# Tuning a minibinder against ribosomal protein bS6

The surface this binder covers is a sheet of strands bordered by loops. Hydrophobic and aromatic side chains lie across the sheet, with charged ones around its edges. It belongs to the target, small ribosomal subunit protein bS6 from Rhodobacterales.

Target sequence: MPLYEHVFIARQDLSNAQAEGLVEHFGTVLSDNGGKVVESEYWGVKTMAYKINKNRKGHYAFLKTDAPATAVQEMERLMRLHDDVMRVLTIKVDEHAEGPSVQMQKRDERDNRRDRRN

Starting binder, a helical design of 70 residues: GEEEEVEELAKKFMRIFLKAVKKFRKNPELMFALIEYWAAAQDLKDNIEVKPLEKLVKKLEEFYEKYKNQ

A model of the two together, with the target as the first chain:
């Protein structure tokens, strides 16, 4: 079955719980349409690395999926229509990335440093 | 016009971006950088910002060339 990886960015004024709810919601959309979410990660609120239109921020989320193209198309369609979703990326891959993402590693490292400094 | 220029730059960006994803997908640090380039490019395209997008395409090319041999 085809493998995909997805990123979506949700508007910054959502709570973390609301953003995590979007990940669960779109995962359910995919599974309801015959796909499988292999892994999902909520990356938290991030500032874009490139400064455009003043310090833009958003909730970043990542999904690794194993799904037919029709399921992915429906999930993407709903993501693009969703009022809270600003950007959607889907990439077809030959194999999923392994291990925890760098975003989870950098988030944990930063939080630990801040806690120890305080 | 500028809208047509932005569309062509966005297509060029995506070609380089997808090549870089295929090359770097097992390196989480490089993948995070690519995703941030992508988010910036989408923003510039939507706002029809030709010069900043052209600059970003150049930066992506340089990023790819720097790391493809490492």
């Amino acid at each position: 079955m085809p493998l995909y990886e997805h990123v979506f960015i949700a508007r910054q004024d959502l709570s973390n719980a609301q953003a995590e709810g979007l990940v669960e919601h779109f995962g359910t959309v995919l599974s309801d349409n015959g796909g499988k979410v292999v892994e999902s990660e909520y990356w938290g609120v991030k500032t874009m690395a490139y400064k455009i239109n003043k310090n833009r921020k958003g909730h970043y989320a990542f999904l690794k999926t194993d799904a037919p193209a029709t399921a992915v198309q429906e999930m993407e369609r709903l993501m693009r229509l969703h009022d809270d979703v600003m950007r959607v990326l889907t990439i077809k891959v030959d194999e999923h990335a392994e291990g925890p993402s760098v975003q989870m590693q950098k988030r944990d490292e930063r939080d630990n440093r801040r806690d120890r400094r305080n | 016009g500028e809208e047509e220029e932005v569309e062509e730059l966005a297509k060029k960006f995506m070609r380089i971006f997808l090549k870089a994803v295929k090359k770097f997908r097992k390196n989480p640090e490089l993948m995070f950088a690519l995703i941030e380039y992508w988010a910036a490019a989408q923003d510039l395209k939507d706002n029809i910002e030709v010069k900043p997008l052209e600059k970003l395409v150049k930066k992506l090319e340089e990023f790819y060339e720097k790391y493809k041999n490492q």

All structures and binding effects described here are computed, and none has been measured.

At the start, the binder's first helix rests on target Leu89 and Ile91, its second crosses the sheet to target Arg87, and its third meets target Tyr50. Each round makes one or two replacements in the reference, meaning the best design so far, and compares the variant with it.

## Round 1: Ala40→Gly + Gln42→Met

In the binder's second helix, Ala40 lies against target Tyr50 and Gln42 against target Arg87. The variant ranks about level with the reference and is not kept. Gly40 only grazes Tyr50, Met42 retains the Arg87 contact, and binder Phe32 picks up target Lys46. Small gains and losses may cancel.

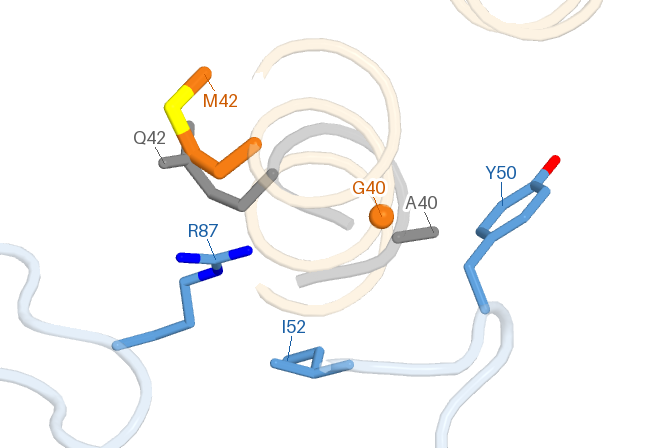
Ala40→Gly + Gln42→Met, with old side chains in gray, new ones in orange, and target Tyr50, Ile52 and Arg87 in blue. Here and below, any dashes link polar atoms that lie close in one sampled model; the text follows the consensus of the predictions, so the two can differ.

## Round 2: Trp38→Met + Asp43→Tyr

Binder Trp38, in the second helix, covers target Ile9, Arg87, Val88 and Leu89. Binder Asp43 touches target Ile52 and forms a salt bridge with Arg87. The pair scores below the reference. The variant cannot be placed reliably on the target, so its contacts are unknown. Losing either the broad ring or the charge could be responsible.

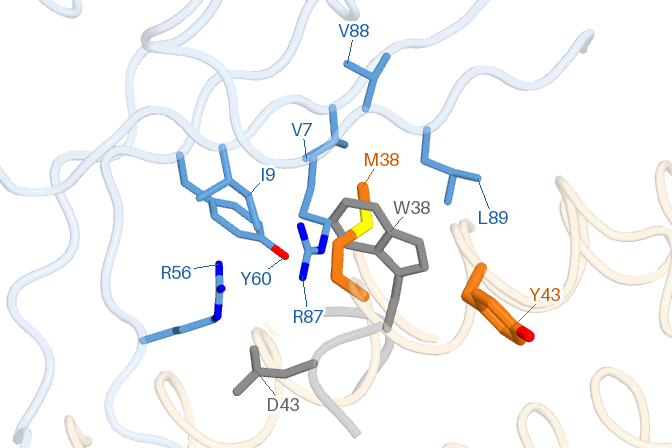
Trp38→Met + Asp43→Tyr, with target Ile9, Arg56, Arg87 and Leu89.

## Round 3: Glu36→Ala + Asp46→Ile

On the same binder helix, Glu36 brushes target Thr47 and Ala49, while Asp46 pairs with the positive charge of target Arg87. The result is a predicted loss, with no dependable model of the complex. Isoleucine cannot make that salt bridge, which is a plausible cause, although the two replacements are not separated.

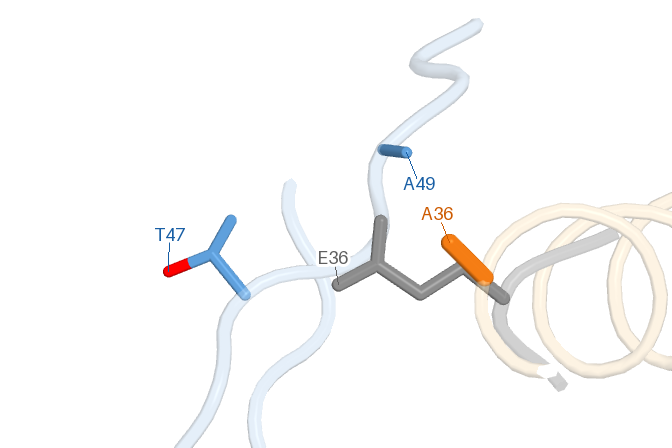
Glu36→Ala beside target Thr47 and Ala49.

## Round 4: Phe17→Ile

Phe17, in the binder's first helix, rests on target Leu89. With isoleucine the design ranks lower, and its position on the target is uncertain. Both side chains are hydrophobic, so the ring's reach or flat shape probably matters.

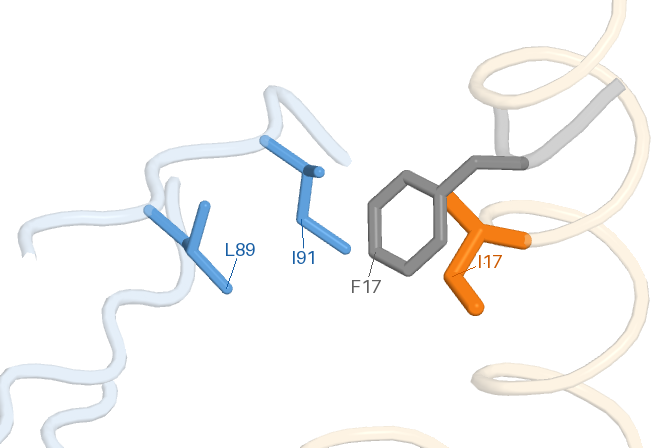
Phe17→Ile near target Leu89 and Ile91.

## Round 5: Trp38→Tyr

This replacement changes only the binder ring that spans target Ile9 and Arg87 through Leu89. The variant is predicted to bind worse. No clear bound arrangement emerges, but tyrosine may be too small or too polar to stand in for tryptophan on this patch.

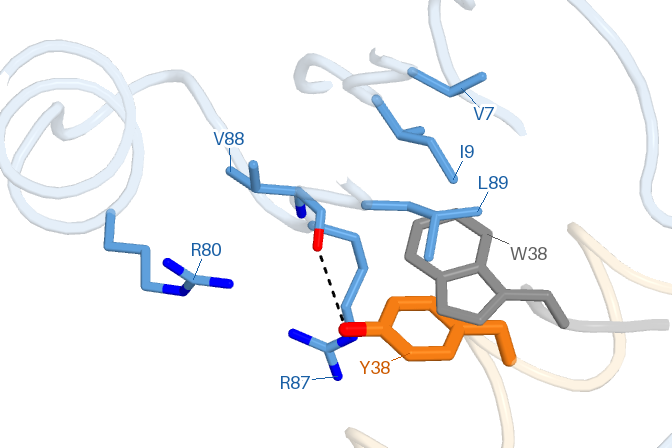
Trp38→Tyr, with target Ile9, Arg87, Val88 and Leu89.

## Round 6: Arg25→Lys + Trp38→Tyr

Arg25, in the binder's first helix, forms a salt bridge with target Glu5, lies on target Val93 and hydrogen-bonds to the backbone of target Glu95. Binder Trp38 covers the patch around target Leu89. Replacing both ranks worse and leaves the contacts unresolved. Since Tyr38 alone is already unfavorable, this says little about lysine.

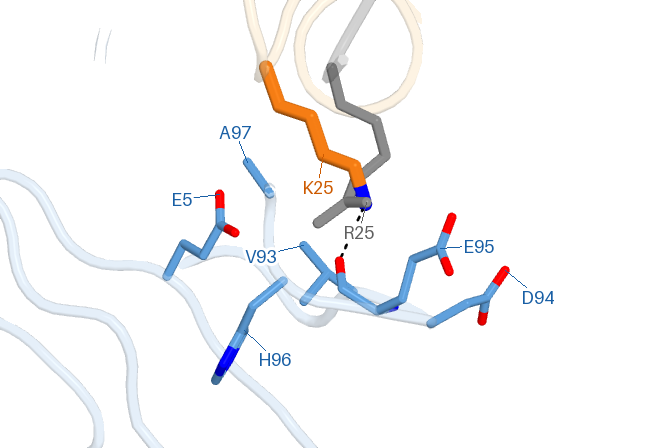
Arg25→Lys among target Glu5, Val93 and Glu95.

## Round 7: Asn47→His + Leu56→Tyr

Binder Asn47, in the second helix, skims target Asn53, and binder Leu56, in the third, leans on target Tyr50. The ranking hardly moves, so the starting design stays the reference. His47 reaches target Ile52, while Tyr56 leaves Tyr50 and only brushes target Ala49. Packing lost elsewhere, including that of binder Ala40 on Tyr50, may offset the new contact.

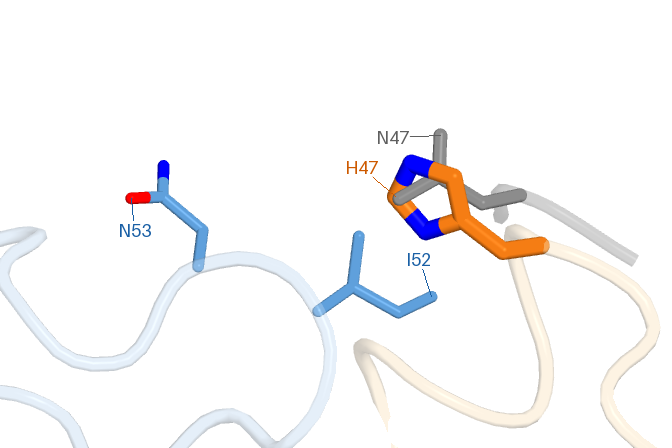
Asn47→His beside target Ile52 and Asn53.

## Round 8: Asp43→His

Binder Asp43 touches target Ile52 and pairs with target Arg87. Histidine scores about the same and is not carried forward. It gives up both contacts to lie against target Tyr50, and binder Phe32 gains target Lys46. New packing appears to compensate for the salt bridge.

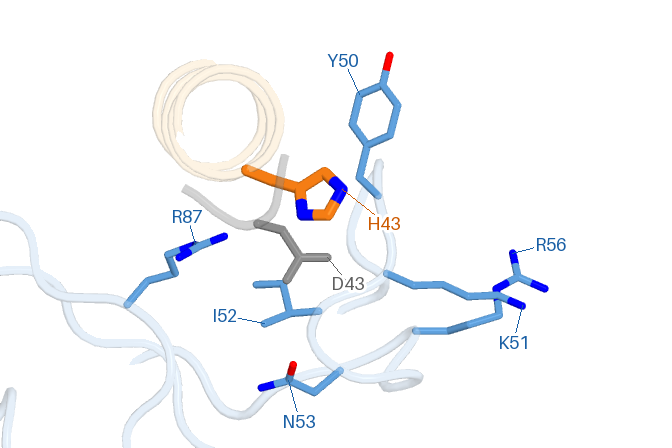
Asp43→His, with target Tyr50, Ile52 and Arg87.

## Round 9: Met31→His + Asp43→Glu

Met31, early in the binder's second helix, has no stable partner on the target, whereas binder Asp43 engages target Ile52 and Arg87. This variant ranks higher and becomes the reference.

His31 settles against target Phe62. Glu43 keeps both of aspartate's contacts and adds a hydrogen bond to the backbone of target Asn53, probably because it is one carbon longer. Either replacement, or both, could account for the gain.

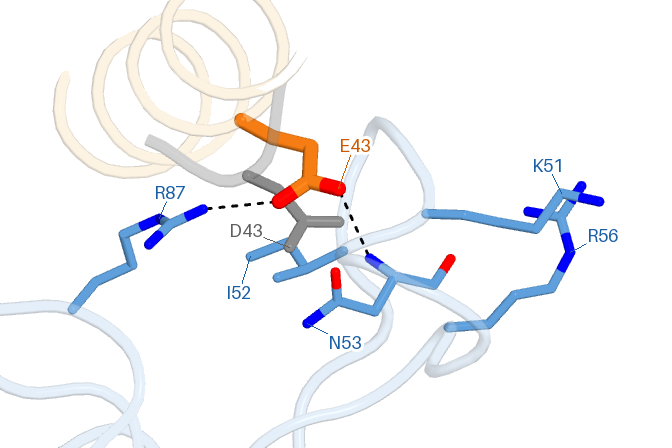
Asp43→Glu, with target Ile52, Asn53 and Arg87.

## Round 10: Gln42→Met

Binder Gln42 lies along target Arg87. Methionine, now tried alone, scores far below the reference. The complex cannot be modelled with confidence, so no contacts explain the size of the drop.

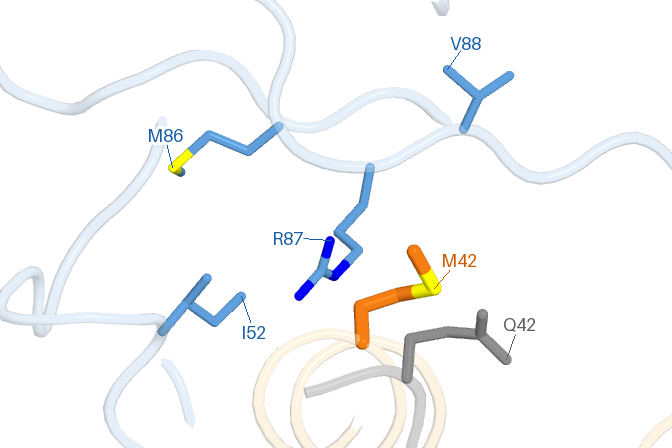
Gln42→Met in superimposed binders, near target Met86, Arg87 and Val88.

## Round 11: Trp38→Tyr

Binder Trp38 still spans target Ile9, Arg87, Val88 and Leu89 in the new reference. Tyrosine brings a large predicted loss, again without a trustworthy placement. His31 and Glu43 apparently do not relieve the need for the larger ring.

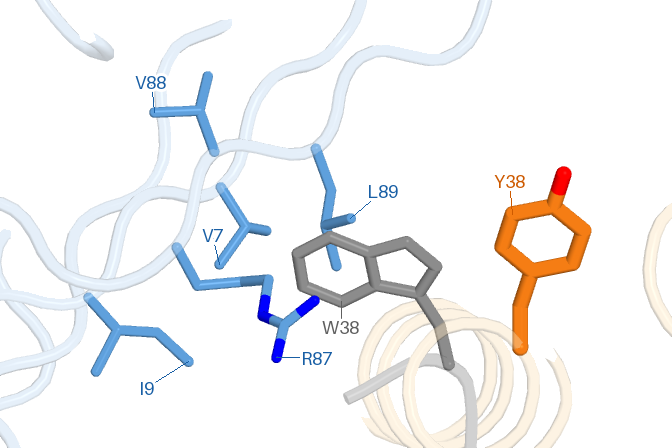
Trp38→Tyr, with target Val7, Ile9, Arg87 and Leu89.

## Round 12: Phe17→Val + Trp38→Glu

These two binder rings approach target Leu89 from different helices. The double replacement ranks far lower, and its binding geometry is undetermined. It removes much hydrophobic surface and puts a charge where a largely nonpolar patch was covered, both of which are likely to be costly.

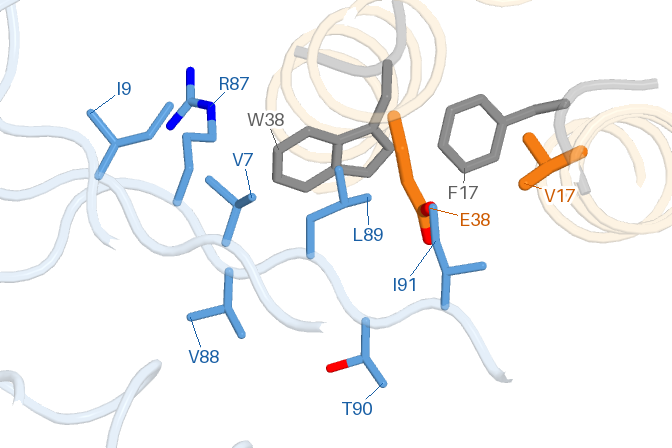
Phe17→Val + Trp38→Glu, with target Ile9, Arg87, Leu89 and Ile91.

## Round 13: Glu43→His

Binder Glu43 contacts target Ile52, the backbone of target Asn53 and the charge of target Arg87. The histidine variant is predicted to bind worse. His43 turns instead to target Tyr50 and the backbone of target Lys51, while binder His31 loses target Phe62. Histidine matches aspartate in round 8 but falls short of glutamate here, suggesting that charge and length help in combination.

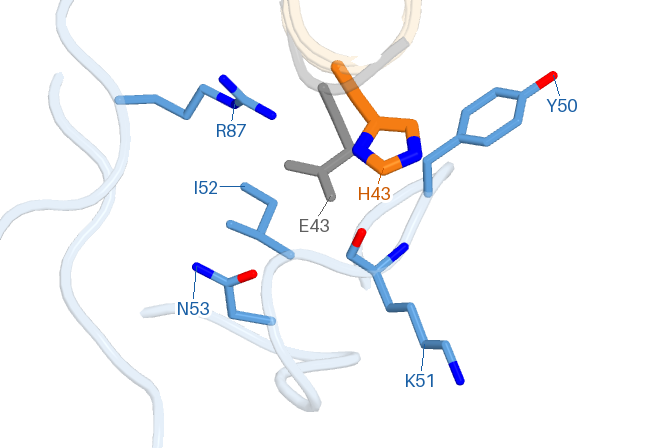
Glu43→His, with target Tyr50, Lys51, Asn53 and Arg87.

## Round 14: Glu36→Gln

Binder Glu36 makes only glancing contact with target Thr47, Ala49 and Tyr60. Glutamine scores above the reference and is carried forward. It hydrogen-bonds to the Thr47 backbone and to Tyr60, and contacts shift along the first helix, where binder Lys22 now meets target Ile91. An amide can donate hydrogen bonds as well as accept them, which may suit this site better than a carboxylate does.

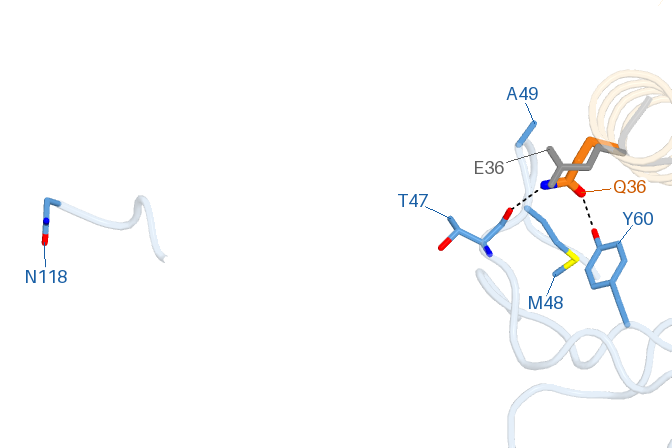
Glu36→Gln among target Thr47, Ala49 and Tyr60.

## Round 15: Phe17→Leu

The ring of binder Phe17 sits on target Leu89. With leucine in its place, the design ranks far worse. Leu17 holds no lasting contact with the target, and binder Lys22 loses target Ile91. As with isoleucine, a shorter hydrophobic side chain seems unable to do the ring's job of reaching the sheet.

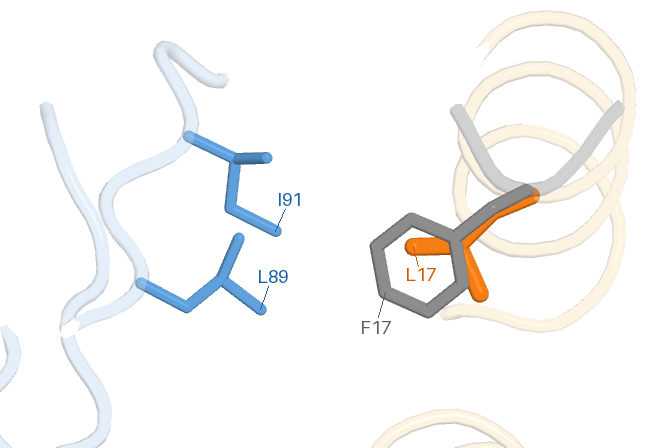
Phe17→Leu near target Leu89 and Ile91.

## Round 16: Gln42→Met

Binder Gln42 still rests on target Arg87, in a reference that now carries Gln36. The replacement gives a large predicted gain and joins the reference. Met42 also lies on Arg87, binder Glu43 gains target Met48, and binder Gln36 loses its hydrogen bond to target Tyr60.

Methionine can pack along the carbon chain of arginine, but these contacts do not explain so large an effect. The same replacement scores far below the reference in round 10, and the two backgrounds differ only at binder position 36. Its predicted value therefore depends on context.

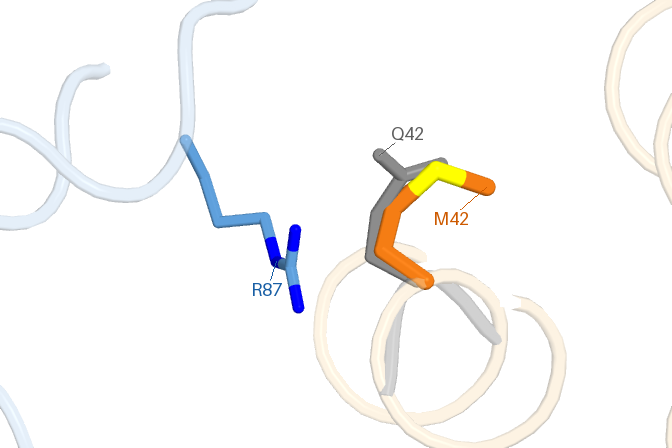
Gln42→Met in superimposed binders, beside target Arg87.

## Round 17: Lys22→Leu

Lys22, in the binder's first helix, lies against target Ile91. Leucine leaves the ranking essentially unchanged and is not adopted. It only skims target Ile91, Lys92 and Val93, while binder Gln36 regains its hydrogen bond to target Tyr60. The lysine contact may be dispensable, or the changes may balance.

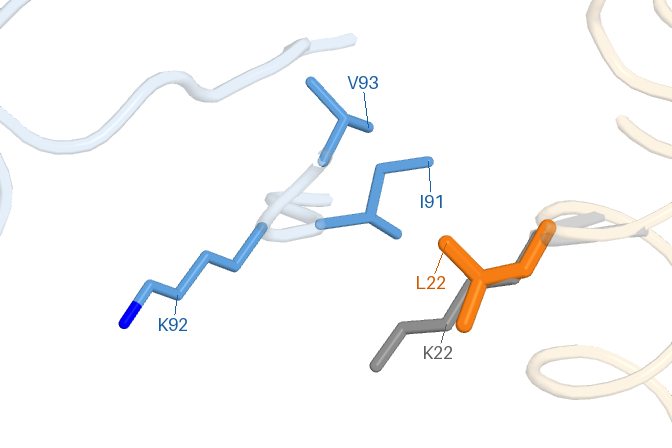
Lys22→Leu, with target Ile91, Lys92 and Val93.

## Round 18: Ala40→Gly + Lys55→Glu

Binder Ala40 now only grazes target Met48 and Tyr50, and Lys55, in the binder's third helix, has no consistent target contact. Together the replacements are predicted to bind better, and both enter the reference.

Gly40 forms a backbone-to-backbone hydrogen bond with Met48, perhaps because removing the methyl group lets the target loop come closer. Glu55 forms a salt bridge with target Lys51, where the old lysine offered a like charge. Binder Ala39 and Leu44 also gain packing on target Tyr60 and Tyr50, respectively. Neither replacement is tested alone, so the credit cannot be divided.

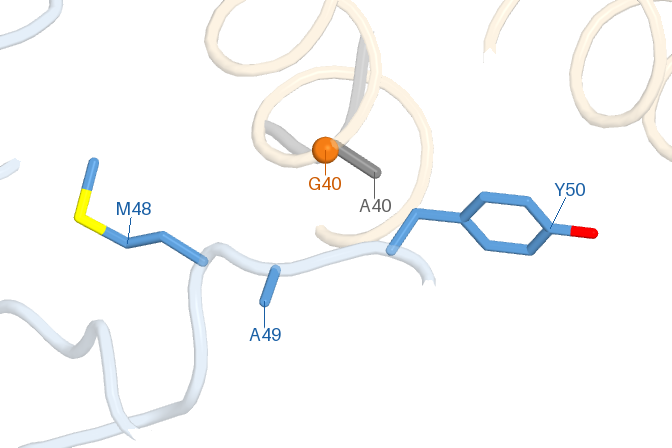
Ala40→Gly beside target Met48, Ala49 and Tyr50.

## Round 19: Phe17→His + Glu55→Met

Binder Phe17 rests on target Leu89, and binder Glu55 pairs with target Lys51. The variant scores far below the reference. His17 scarcely reaches Leu89, and Met55 finds no stable partner. A smaller, more polar ring and a missing salt bridge could each contribute, and the first would agree with the other results at position 17.

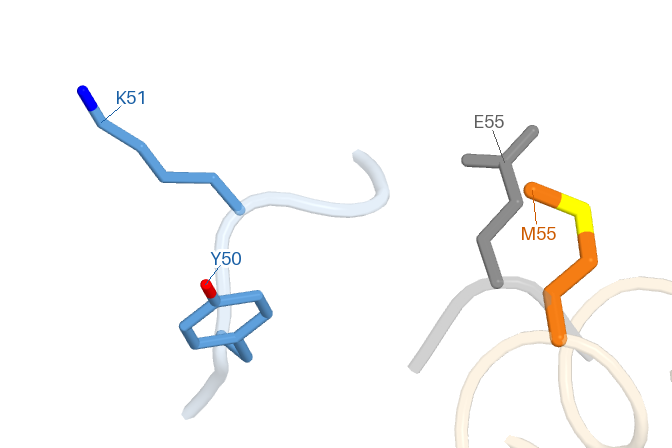
Glu55→Met near target Tyr50 and Lys51.

## The resulting design

The best design is the reference established in round 18. It carries Met31→His + Glu36→Gln + Ala40→Gly + Gln42→Met + Asp43→Glu + Lys55→Glu. It ranks far higher than the starting binder, and its interface is predicted with confidence.

Final sequence: GEEEEVEELAKKFMRIFLKAVKKFRKNPELHFALIQYWAGAMELKDNIEVKPLEELVKKLEEFYEKYKNQ

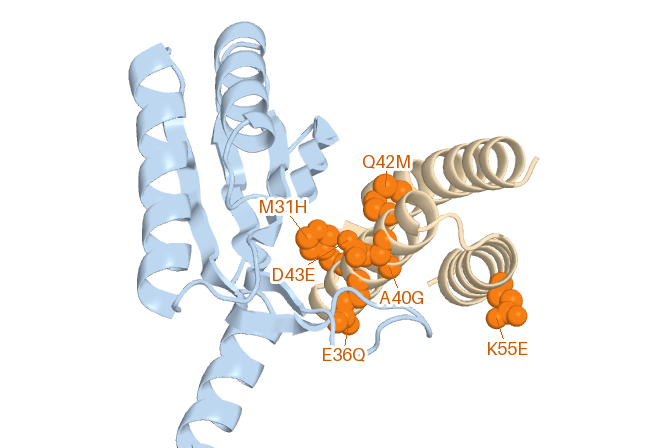
The whole final complex, with the target in pale blue, the binder in pale orange and the side chains that differ from the start as orange spheres.

## What this target wants from a binder

The predictions favor large aromatic side chains on the sheet: binder Phe17 on target Leu89, and binder Trp38 across target Ile9 and Arg87 through Leu89. Binder Val21 and Ile35 extend this hydrophobic cover, although neither is varied.

At the edges, the favored design matches charges. Binder Glu43 pairs with target Arg56 and Arg87, binder Asp46 with target Arg87, binder Glu55 with target Lys51, and binder Arg25 with target Glu5. Of these positions only 43 is varied alone, and there the long acidic side chain is preferred to histidine.

Along the binder's second helix, the predictions favor a neutral amide at position 36 and, once it is present, methionine at 42 against target Arg87. Binder His31 on target Trp43 and Phe62, and binder Gly40 against the backbone of target Met48, are supported only as members of pairs.

The predictions argue most consistently against shrinking either aromatic anchor, even through replacements as conservative as Phe17→Leu or Trp38→Tyr. They also warn against transferring Met42 to another background without checking it there.